Q: The target is a bacterial phage-related protein: MPRARRPLVWISRSKKVFDRFPDEVQVAMGRALVLVQEGAREIPSAKPLAQGILKGLGVVELIEDFDGDTYRTVYTAKIGSVVAILHAFKKKSTSGIATPQHEIRLIRDRYRAAVRLYSDKANRHRR

The starting nanobody, numbered sequentially along its chain, is: QVQLQESGGGLVQAGGSLRLSCAASGNPSEFYLMGWYRQAPGKEREFVAAISYDGSTFYADSVKGRFTISRDNAKNTVYLQMNSLKPEDTAVYYCASLSLSYWGQGTQVTVSS

Predicted complex (target, then binder):
């Protein structure tokens, strides 16, 4: 097993959506996610997602444009010892850059689910 | 349960060739898009190549034209043919599912000048 690398965990339907992204998008995002697992300070195509109720949660989005569409994978490395993938989605490009509010709420809900799943696992080791 | 096992690493002179294998077992949905990564001492793990179940291939710029990724879907095995090897190709090579949930243990490739 690779030493000292944070495991990557897929919350809810995030993996199913990611798996349907074009292969080129999956490869590009995978390259970035490996750097996240390694704890690299600089992650290509990564942008903090601090919009509204996500402020202060350490949520980050990877953004990849491909064939006229924009693909996003949303993660956090702030929960326990994992990199949690909270959401994946395609957004058709327009002049606006903000993440739609329904995606923000979904990400927050999955963040809370990830805390229950992976903070509880850490606490379980202490029983 | 998914398992990945690399083989084929070793010591080779610059200009030489090696062929790595990655045998996969377990959940087939994890093997649609498989890749090779490598990590040299003191460096971050970097992408080398990937291949999809339908045969589409992807390469890092540093290996294009020298490395060829292929797969045998009947055996659930991915191969990396490495030609024209250079000392900078020296690293531990890892096979992984592109979801990055499953990794092999790595195989050492050492290229001497």
């Amino acid at each position: 097993m690779p030493r000292a690398r944070r495991p990557l965990v897929w919350i809810s339907r995030s993996k199913k959506v990611f798996d349907r992204f074009p292969d080129e998008v999956q490869v590009a995002m995978g390259r970035a996610l490996v750097l996240v697992q390694e704890g690299a300070r600089e992650i290509p195509s990564a942008k903090p997602l601090a919009q509204g109720i996500l402020k202060g949660l350490g949520v980050v989005e990877l953004i990849e444009d491909f064939d006229g569409d924009t693909y996003r994978t949303v993660y956090t490395a702030k929960i326990g010892s994992v990199v949690a993938i909270l959401h994946a989605f395609k957004k058709k490009s327009t002049s606006g850059i903000a993440t739609p509010q329904h995606e923000i709420r979904l990400i927050r809900d999955r963040y809370r689910a990830a805390v229950r799943l992976y903070s509880d696992k850490a606490n379980r080791h202490r029983r | 349960q998914v398992q990945l096992q690399e083989s084929g690493g070793g010591l080779v002179q610059a200009g030489g060739s090696l062929r790595l294998s990655c045998a996969a077992s377990g959940n087939p949905s994890e093997f649609y898009l498989m890749g090779w990564y490598r990590q040299a001492p003191g460096k971050e793990r970097e992408f080398v190549a990937a291949i999809s179940y339908d045969g589409s291939t992807f390469y890092a710029d540093s290996v294009k034209g020298r490395f060829t990724i292929s797969r045998d879907n009947a055996k659930n095995t991915v191969y990396l043919q490495m030609n024209s090897l250079k000392p900078e190709d020296t690293a531990v090579y890892y096979c992984a599912s592109l979801s990055l949930s499953y990794w092999g243990q790595g195989t050492q490739v050492t290229v001497s000048s």

A: All structures and binding changes here are computed predictions, not measurements.

Q: The first mutant is Leu98→Ser + Ser99→Glu + Leu100→Pro, in the binder's CDR3. Leu98 rests on target Val27, Ser99 makes a backbone hydrogen bond to target Trp10, and Leu100 touches target Leu8, Gly30, Leu33 and Val34. Is the predicted binding stronger or weaker?

A: Far weaker, so the starting design remains the template. No reliable pose emerges. Removing two leucines from a largely nonpolar patch may be costly, and proline may distort the loop.

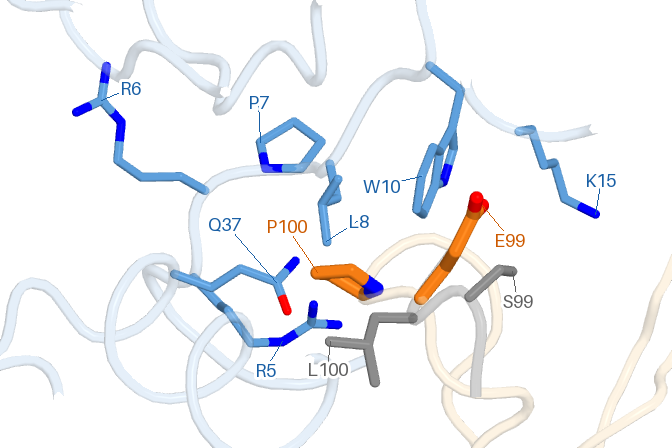
Ser99→Glu + Leu100→Pro overlaid on the template's pose near target Leu8, Trp10 and Lys15, with old side chains gray, new ones orange and target residues blue. Here and below, any dashes link polar atoms that lie close in one sampled model; the text counts only contacts that most of the models share.

Q: Ala50 in CDR2 just grazes target Val27. Where does Ala50→Tyr land relative to the template?

A: Far below it in the prediction, with no dependable binding geometry. There may be too little room for a ring beside the target's helix.

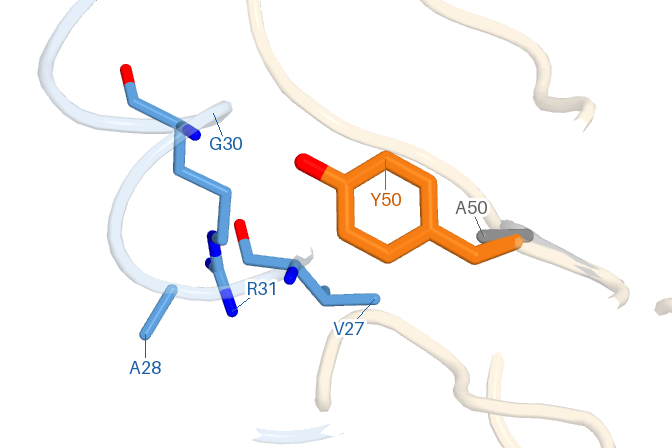
Ala50→Tyr overlaid on the template's pose near target Val27 and Arg31.

Q: Phe58 in CDR2 lies against target Asp23, Glu24 and Val27. Would Phe58→Gly lose grip?

A: Yes, its modelled grip loosens greatly, and its placement is uncertain. Glycine has no side chain, so the binder probably loses an important cover for that helix.

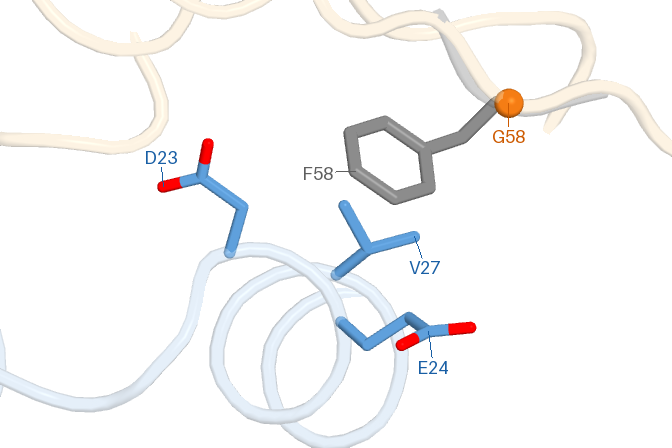
Phe58→Gly overlaid on the template's pose beside target Asp23, Glu24 and Val27.

Q: Binder Ser52 and Ser56 brush target Asp23, while Leu98 sits on target Val27. Is Ser52→Thr + Ser56→Thr + Leu98→Met a stronger binder or a weaker one?

A: A much weaker one, by prediction. The substitutions are chemically mild, and without a trustworthy pose, contacts cannot explain the drop.

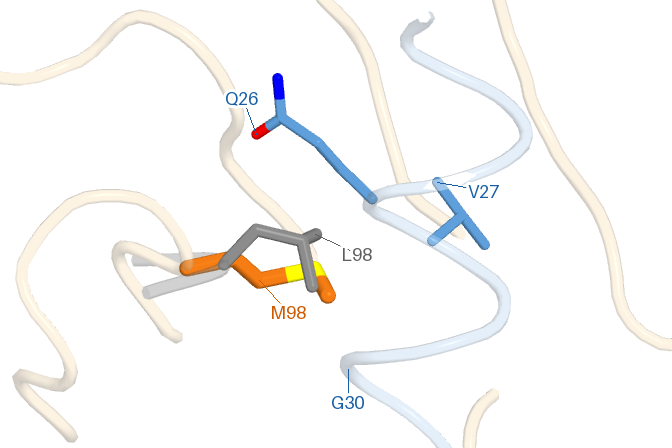
Leu98→Met overlaid on the template's pose near target Gln26, Val27 and Gly30.

Q: Back at binder Ala50, on the edge of target Val27, where does Ala50→Phe land?

A: Far below the template, as computed. The binder shifts, and the ring still only skims target Val27. As with tyrosine, bulk seems to disturb the fit.

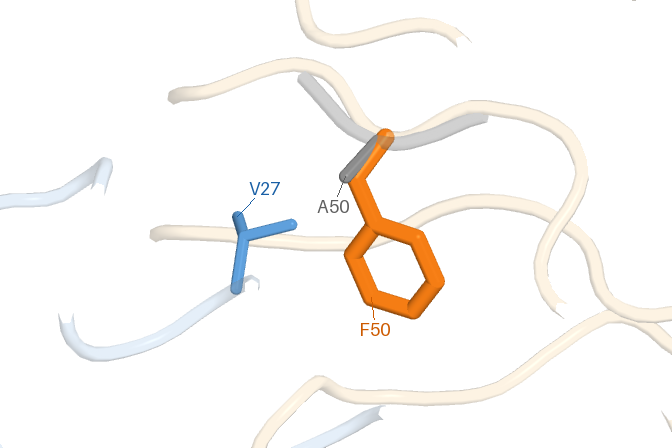
Ala50→Phe beside target Val27.

Q: Binder Asp54 sits near the like-charged target Asp23, which Ser56 brushes, and Ser101 hydrogen-bonds to target Trp10. Would Asp54→Arg + Ser56→Thr + Ser101→Gly lose grip?

A: No, its predicted grip tightens, and it becomes the template. In a shifted pose, target Asp23 gains a salt bridge from Arg54 and hydrogen bonds from Thr56 and Ser52. Gly101 makes only glancing contacts. Binder Tyr32 and Ala50 settle onto target Asp19 and Val27, while Glu30 loses its salt bridge to target Lys15. Turning repulsion into attraction plausibly helps, though no substitution can be credited alone.

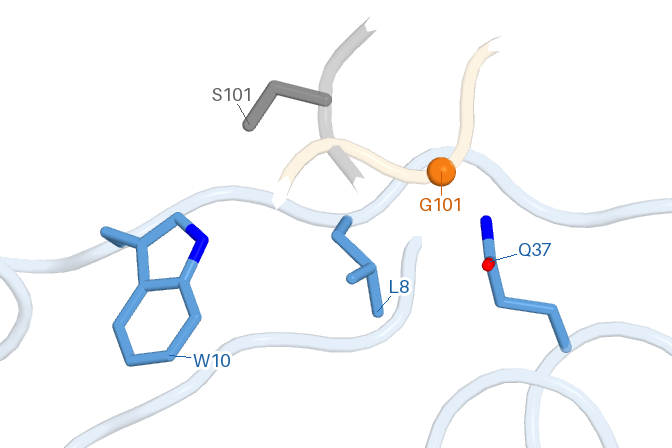
Ser101→Gly near target Leu8, Trp10 and Gln37.

Q: Binder Leu98 now rests on target Gly30 and Arg31. Does Leu98→Gly bind more strongly or more weakly?

A: Neither; it is predicted to bind about equally, and the template stays. Gly98 hardly reaches target Phe18. The binder moves, regaining Glu30's salt bridge to target Lys15 but losing Arg45's to target Glu38, so the changes may cancel.

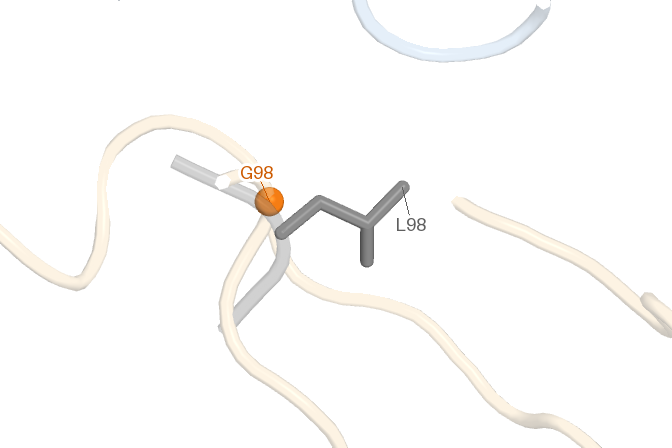
Leu98→Gly with the old binder overlaid on the new pose and no target residue close enough to draw.

Q: Binder Arg54 pairs with target Asp23, Leu98 touches target Gly30 and Arg31, and Leu100 skims target Leu8, Trp10 and Lys15. Where does Arg54→Tyr + Leu98→Phe + Leu100→Pro land?

A: Far below the template in predicted binding. Tyr54 finds no lasting partner, while Phe98 meets target Gly30 and Pro100 meets target Lys15. That packing apparently cannot replace the salt bridge.

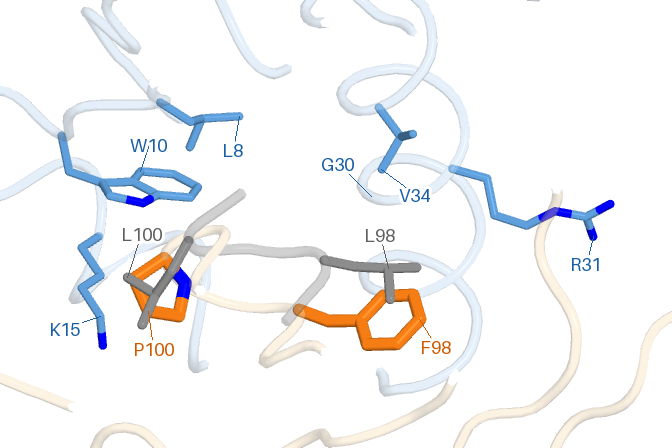
Leu98→Phe + Leu100→Pro near target Trp10, Lys15, Gly30 and Arg31.

Q: Would Arg54→Tyr + Phe58→Leu + Ser99→Phe lose grip? It involves the same salt bridge, Phe58's packing on target Asp23, Glu24 and Val27, and Ser99's backbone bond to target Trp10.

A: Yes, the expected grip is far looser. The pose changes: Tyr54 only grazes target Asp23, Leu58 meets target Val27, Ala28 and Arg31, and Phe99 meets target Phe18 and Gly30. Nonpolar contacts seem a poor exchange for the polar anchors.

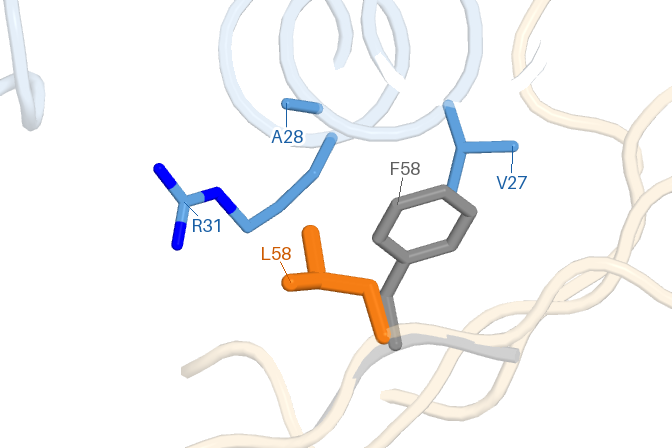
Phe58→Leu near target Val27, Ala28 and Arg31, with the old binder overlaid on the new pose.

Q: Binder Ser52 and Arg54 both hold target Asp23, and Leu98 lies on target Gly30 and Arg31. Is Ser52→Asp + Arg54→Ile + Leu98→Phe stronger or weaker?

A: Far weaker in the prediction, with no convincing pose. Removing a positive charge and adding a negative one beside target Asp23 probably brings back repulsion.

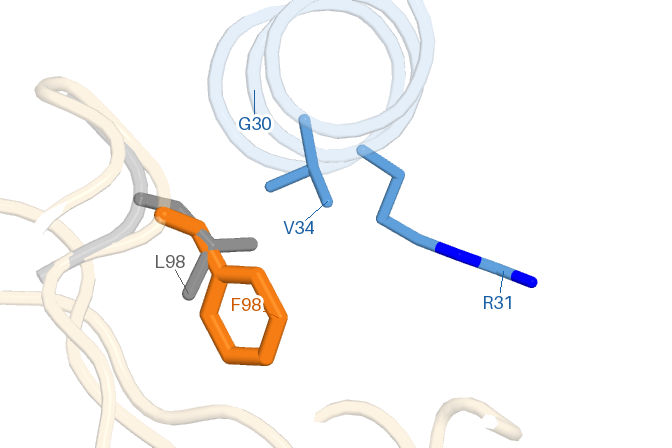
Leu98→Phe overlaid on the template's pose near target Gly30, Arg31 and Val34.

Q: Binder Ser52 both touches and hydrogen-bonds to target Asp23. Where does Ser52→Thr alone land?

A: Above the template, as modelled, and it is carried forward. Thr52 keeps both interactions. Elsewhere, binder Ser29 gains a backbone bond to target Lys15, Leu33 reaches target Phe18, and Glu44 pairs with target Arg3. The added methyl may steady the loop while preserving the hydroxyl. This substitution also belongs to an earlier, much poorer triple mutant, so context seems to matter.

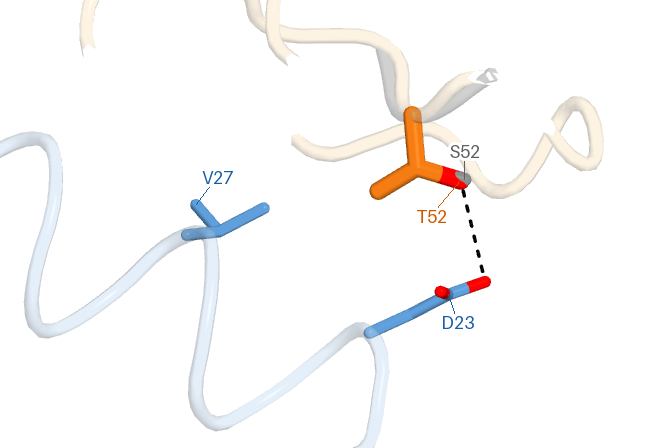
Ser52→Thr beside target Asp23 and Val27.

Q: Tyr32 in CDR1 leans on target Asp19. Would Tyr32→Asn lose grip?

A: No, its predicted grip stays about the same, and the template is unchanged. Asn32 keeps that contact and adds a hydrogen bond, perhaps offset by lost contacts with target Phe18 and Arg3.

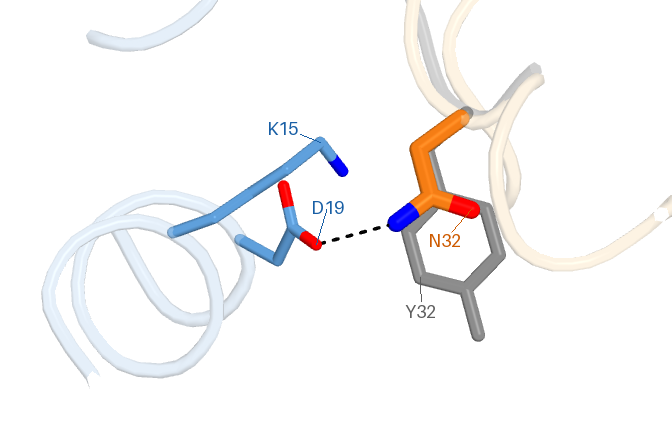
Tyr32→Asn near target Lys15 and Asp19.

Q: Binder Tyr32 touches target Asp19, Leu98 touches target Gly30 and Arg31, and Leu100 now lies on target Lys15. Is Tyr32→Asn + Leu98→Met + Leu100→Gly stronger or weaker?

A: Stronger by prediction, making it the new template. Asn32 hydrogen-bonds to target Asp19, and Met98 extends leucine's contacts to target Val34. Gly100 merely brushes target Leu8, while binder Trp103 gains a hydrogen bond to target Gln37. Since Asn32 alone is neutral, the CDR3 pair may be helping, with flexible methionine and glycine letting the loop settle along the helix. Their separate effects are unresolved.

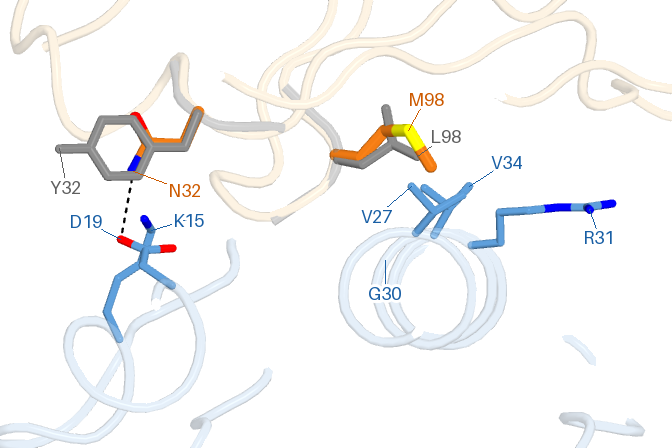
Leu98→Met + Tyr32→Asn near target Asp19, Gly30, Arg31 and Val34.

Q: Binder Ala50 and Phe58 both press on target Val27, while Tyr102 has no consistent contact. Where does Ala50→Lys + Phe58→Ser + Tyr102→Phe land?

A: Far below the template, as computed, and it cannot be placed reliably. A long charged side chain and a small polar one probably suit the valine poorly, in line with the single substitutions at 50 and 58.

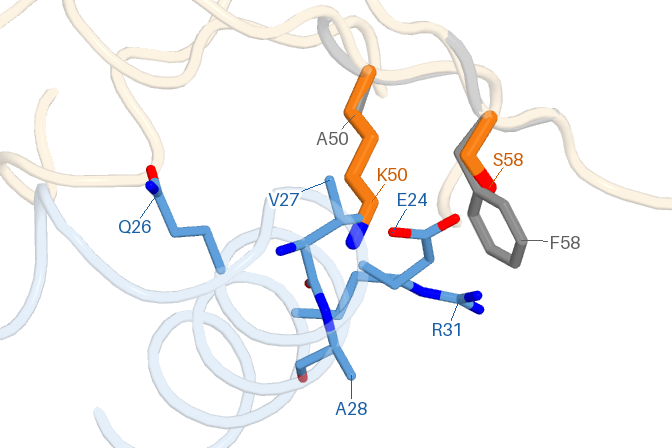
Ala50→Lys + Phe58→Ser overlaid on the template's pose near target Glu24, Val27 and Arg31.

Q: Binder Leu33 in CDR1 touches target Val27, Arg54 pairs with target Asp23, and Tyr102 lacks a steady partner. Would Leu33→Ile + Arg54→Pro + Tyr102→Leu lose grip?

A: Yes, its modelled grip loosens. Ile33 adds contacts with target Phe18 and Gln26, but Pro54 scarcely reaches target Asp23, and Leu102 stays unengaged. The missing salt bridge may be responsible, along with contacts lost by binder Ala50, Met98 and Trp103.

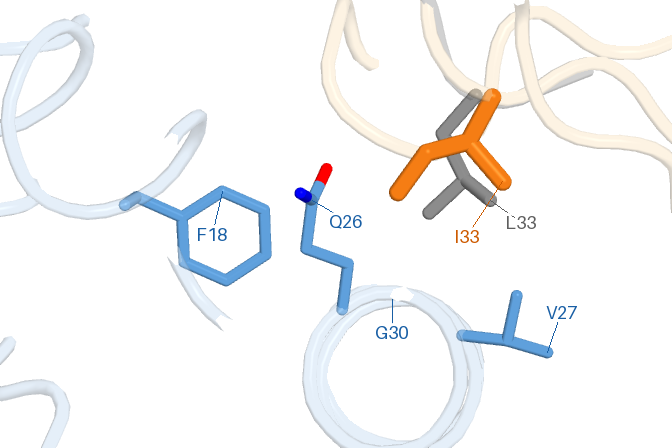
Leu33→Ile near target Phe18, Gln26 and Val27.

Q: Binder Ser29 makes a backbone bond to target Lys15, Glu30 grazes that lysine, and Arg54 holds target Asp23. Is Ser29→Gly + Glu30→Asp + Arg54→Tyr stronger or weaker?

A: Weaker, by prediction. Gly29 keeps the backbone bond, but neither Asp30 nor Tyr54 holds a steady contact, and Trp103 loses its bond to target Gln37. Losing the arginine is again a likely contributor.

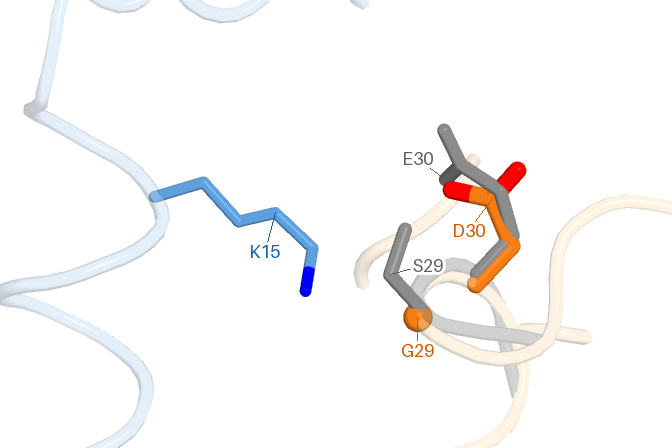
Ser29→Gly + Glu30→Asp beside target Lys15.

Q: Binder Arg54 and Thr56 both engage target Asp23, and Ser99 has its backbone bond to target Trp10. Where does Arg54→Leu + Thr56→Ser + Ser99→Trp land?

A: Far below the template in predicted binding. Ser56 preserves threonine's contacts, but Leu54 has no stable partner, and Trp99 trades the backbone bond for packing on target Phe18 and Gln26. Hydrogen bonds to target Asp19 and Gln37 also disappear. The large ring may displace CDR3, compounding the loss of charge.

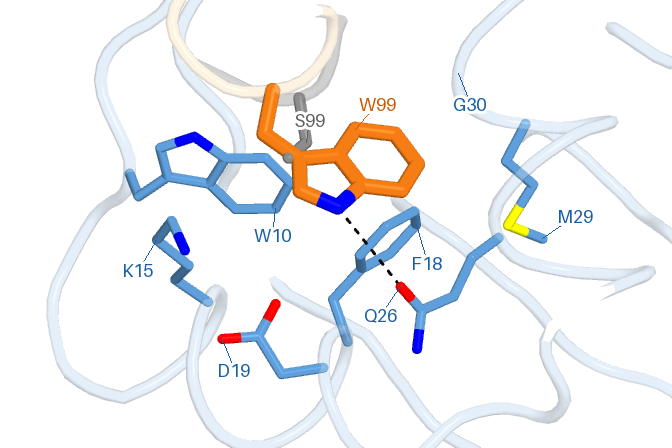
Ser99→Trp near target Trp10, Phe18 and Gln26.

Q: Which design is best overall?

A: The one carrying Tyr32→Asn + Ser52→Thr + Asp54→Arg + Ser56→Thr + Leu98→Met + Leu100→Gly + Ser101→Gly. It has a confidently modelled interface and is predicted to bind far better than the start: QVQLQESGGGLVQAGGSLRLSCAASGNPSEFNLMGWYRQAPGKEREFVAAITYRGTTFYADSVKGRFTISRDNAKNTVYLQMNSLKPEDTAVYYCASMSGGYWGQGTQVTVSS

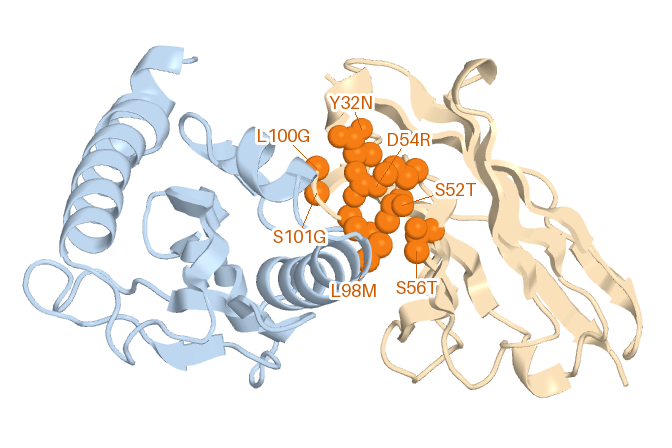
The final complex, with the target pale blue, the binder pale orange and side chains that differ from the start as orange spheres.

Q: What does this target want from a binder?

A: The predictions favor surrounding target Asp23 with a positive charge at binder position 54 and small hydroxyl side chains at 52 and 56. Every mutant that gives up Arg54 fares worse, though each carries other substitutions too. Next to this polar cluster, they favor a nonpolar cover for target Val27: binder Leu33, a small Ala50 and an aromatic Phe58.

Farther along the helix, binder Met98, Phe47, Tyr37 and Trp103 supply nonpolar packing around target Gly30, Arg31 and Val34, although position 98 tolerates glycine in an earlier template. Binder Arg45 pairs with target Glu38, and Asn32 hydrogen-bonds to target Asp19. Small CDR3 residues at 99 to 101 appear to suit backbone bonds to target Trp10 and Gln37.

The predictions argue against bulk at binder position 50 and against stripping the ring from 58. On the less direct evidence of combined substitutions, they also disfavor acidic residues near target Asp23, large rings at 99 and proline at 100.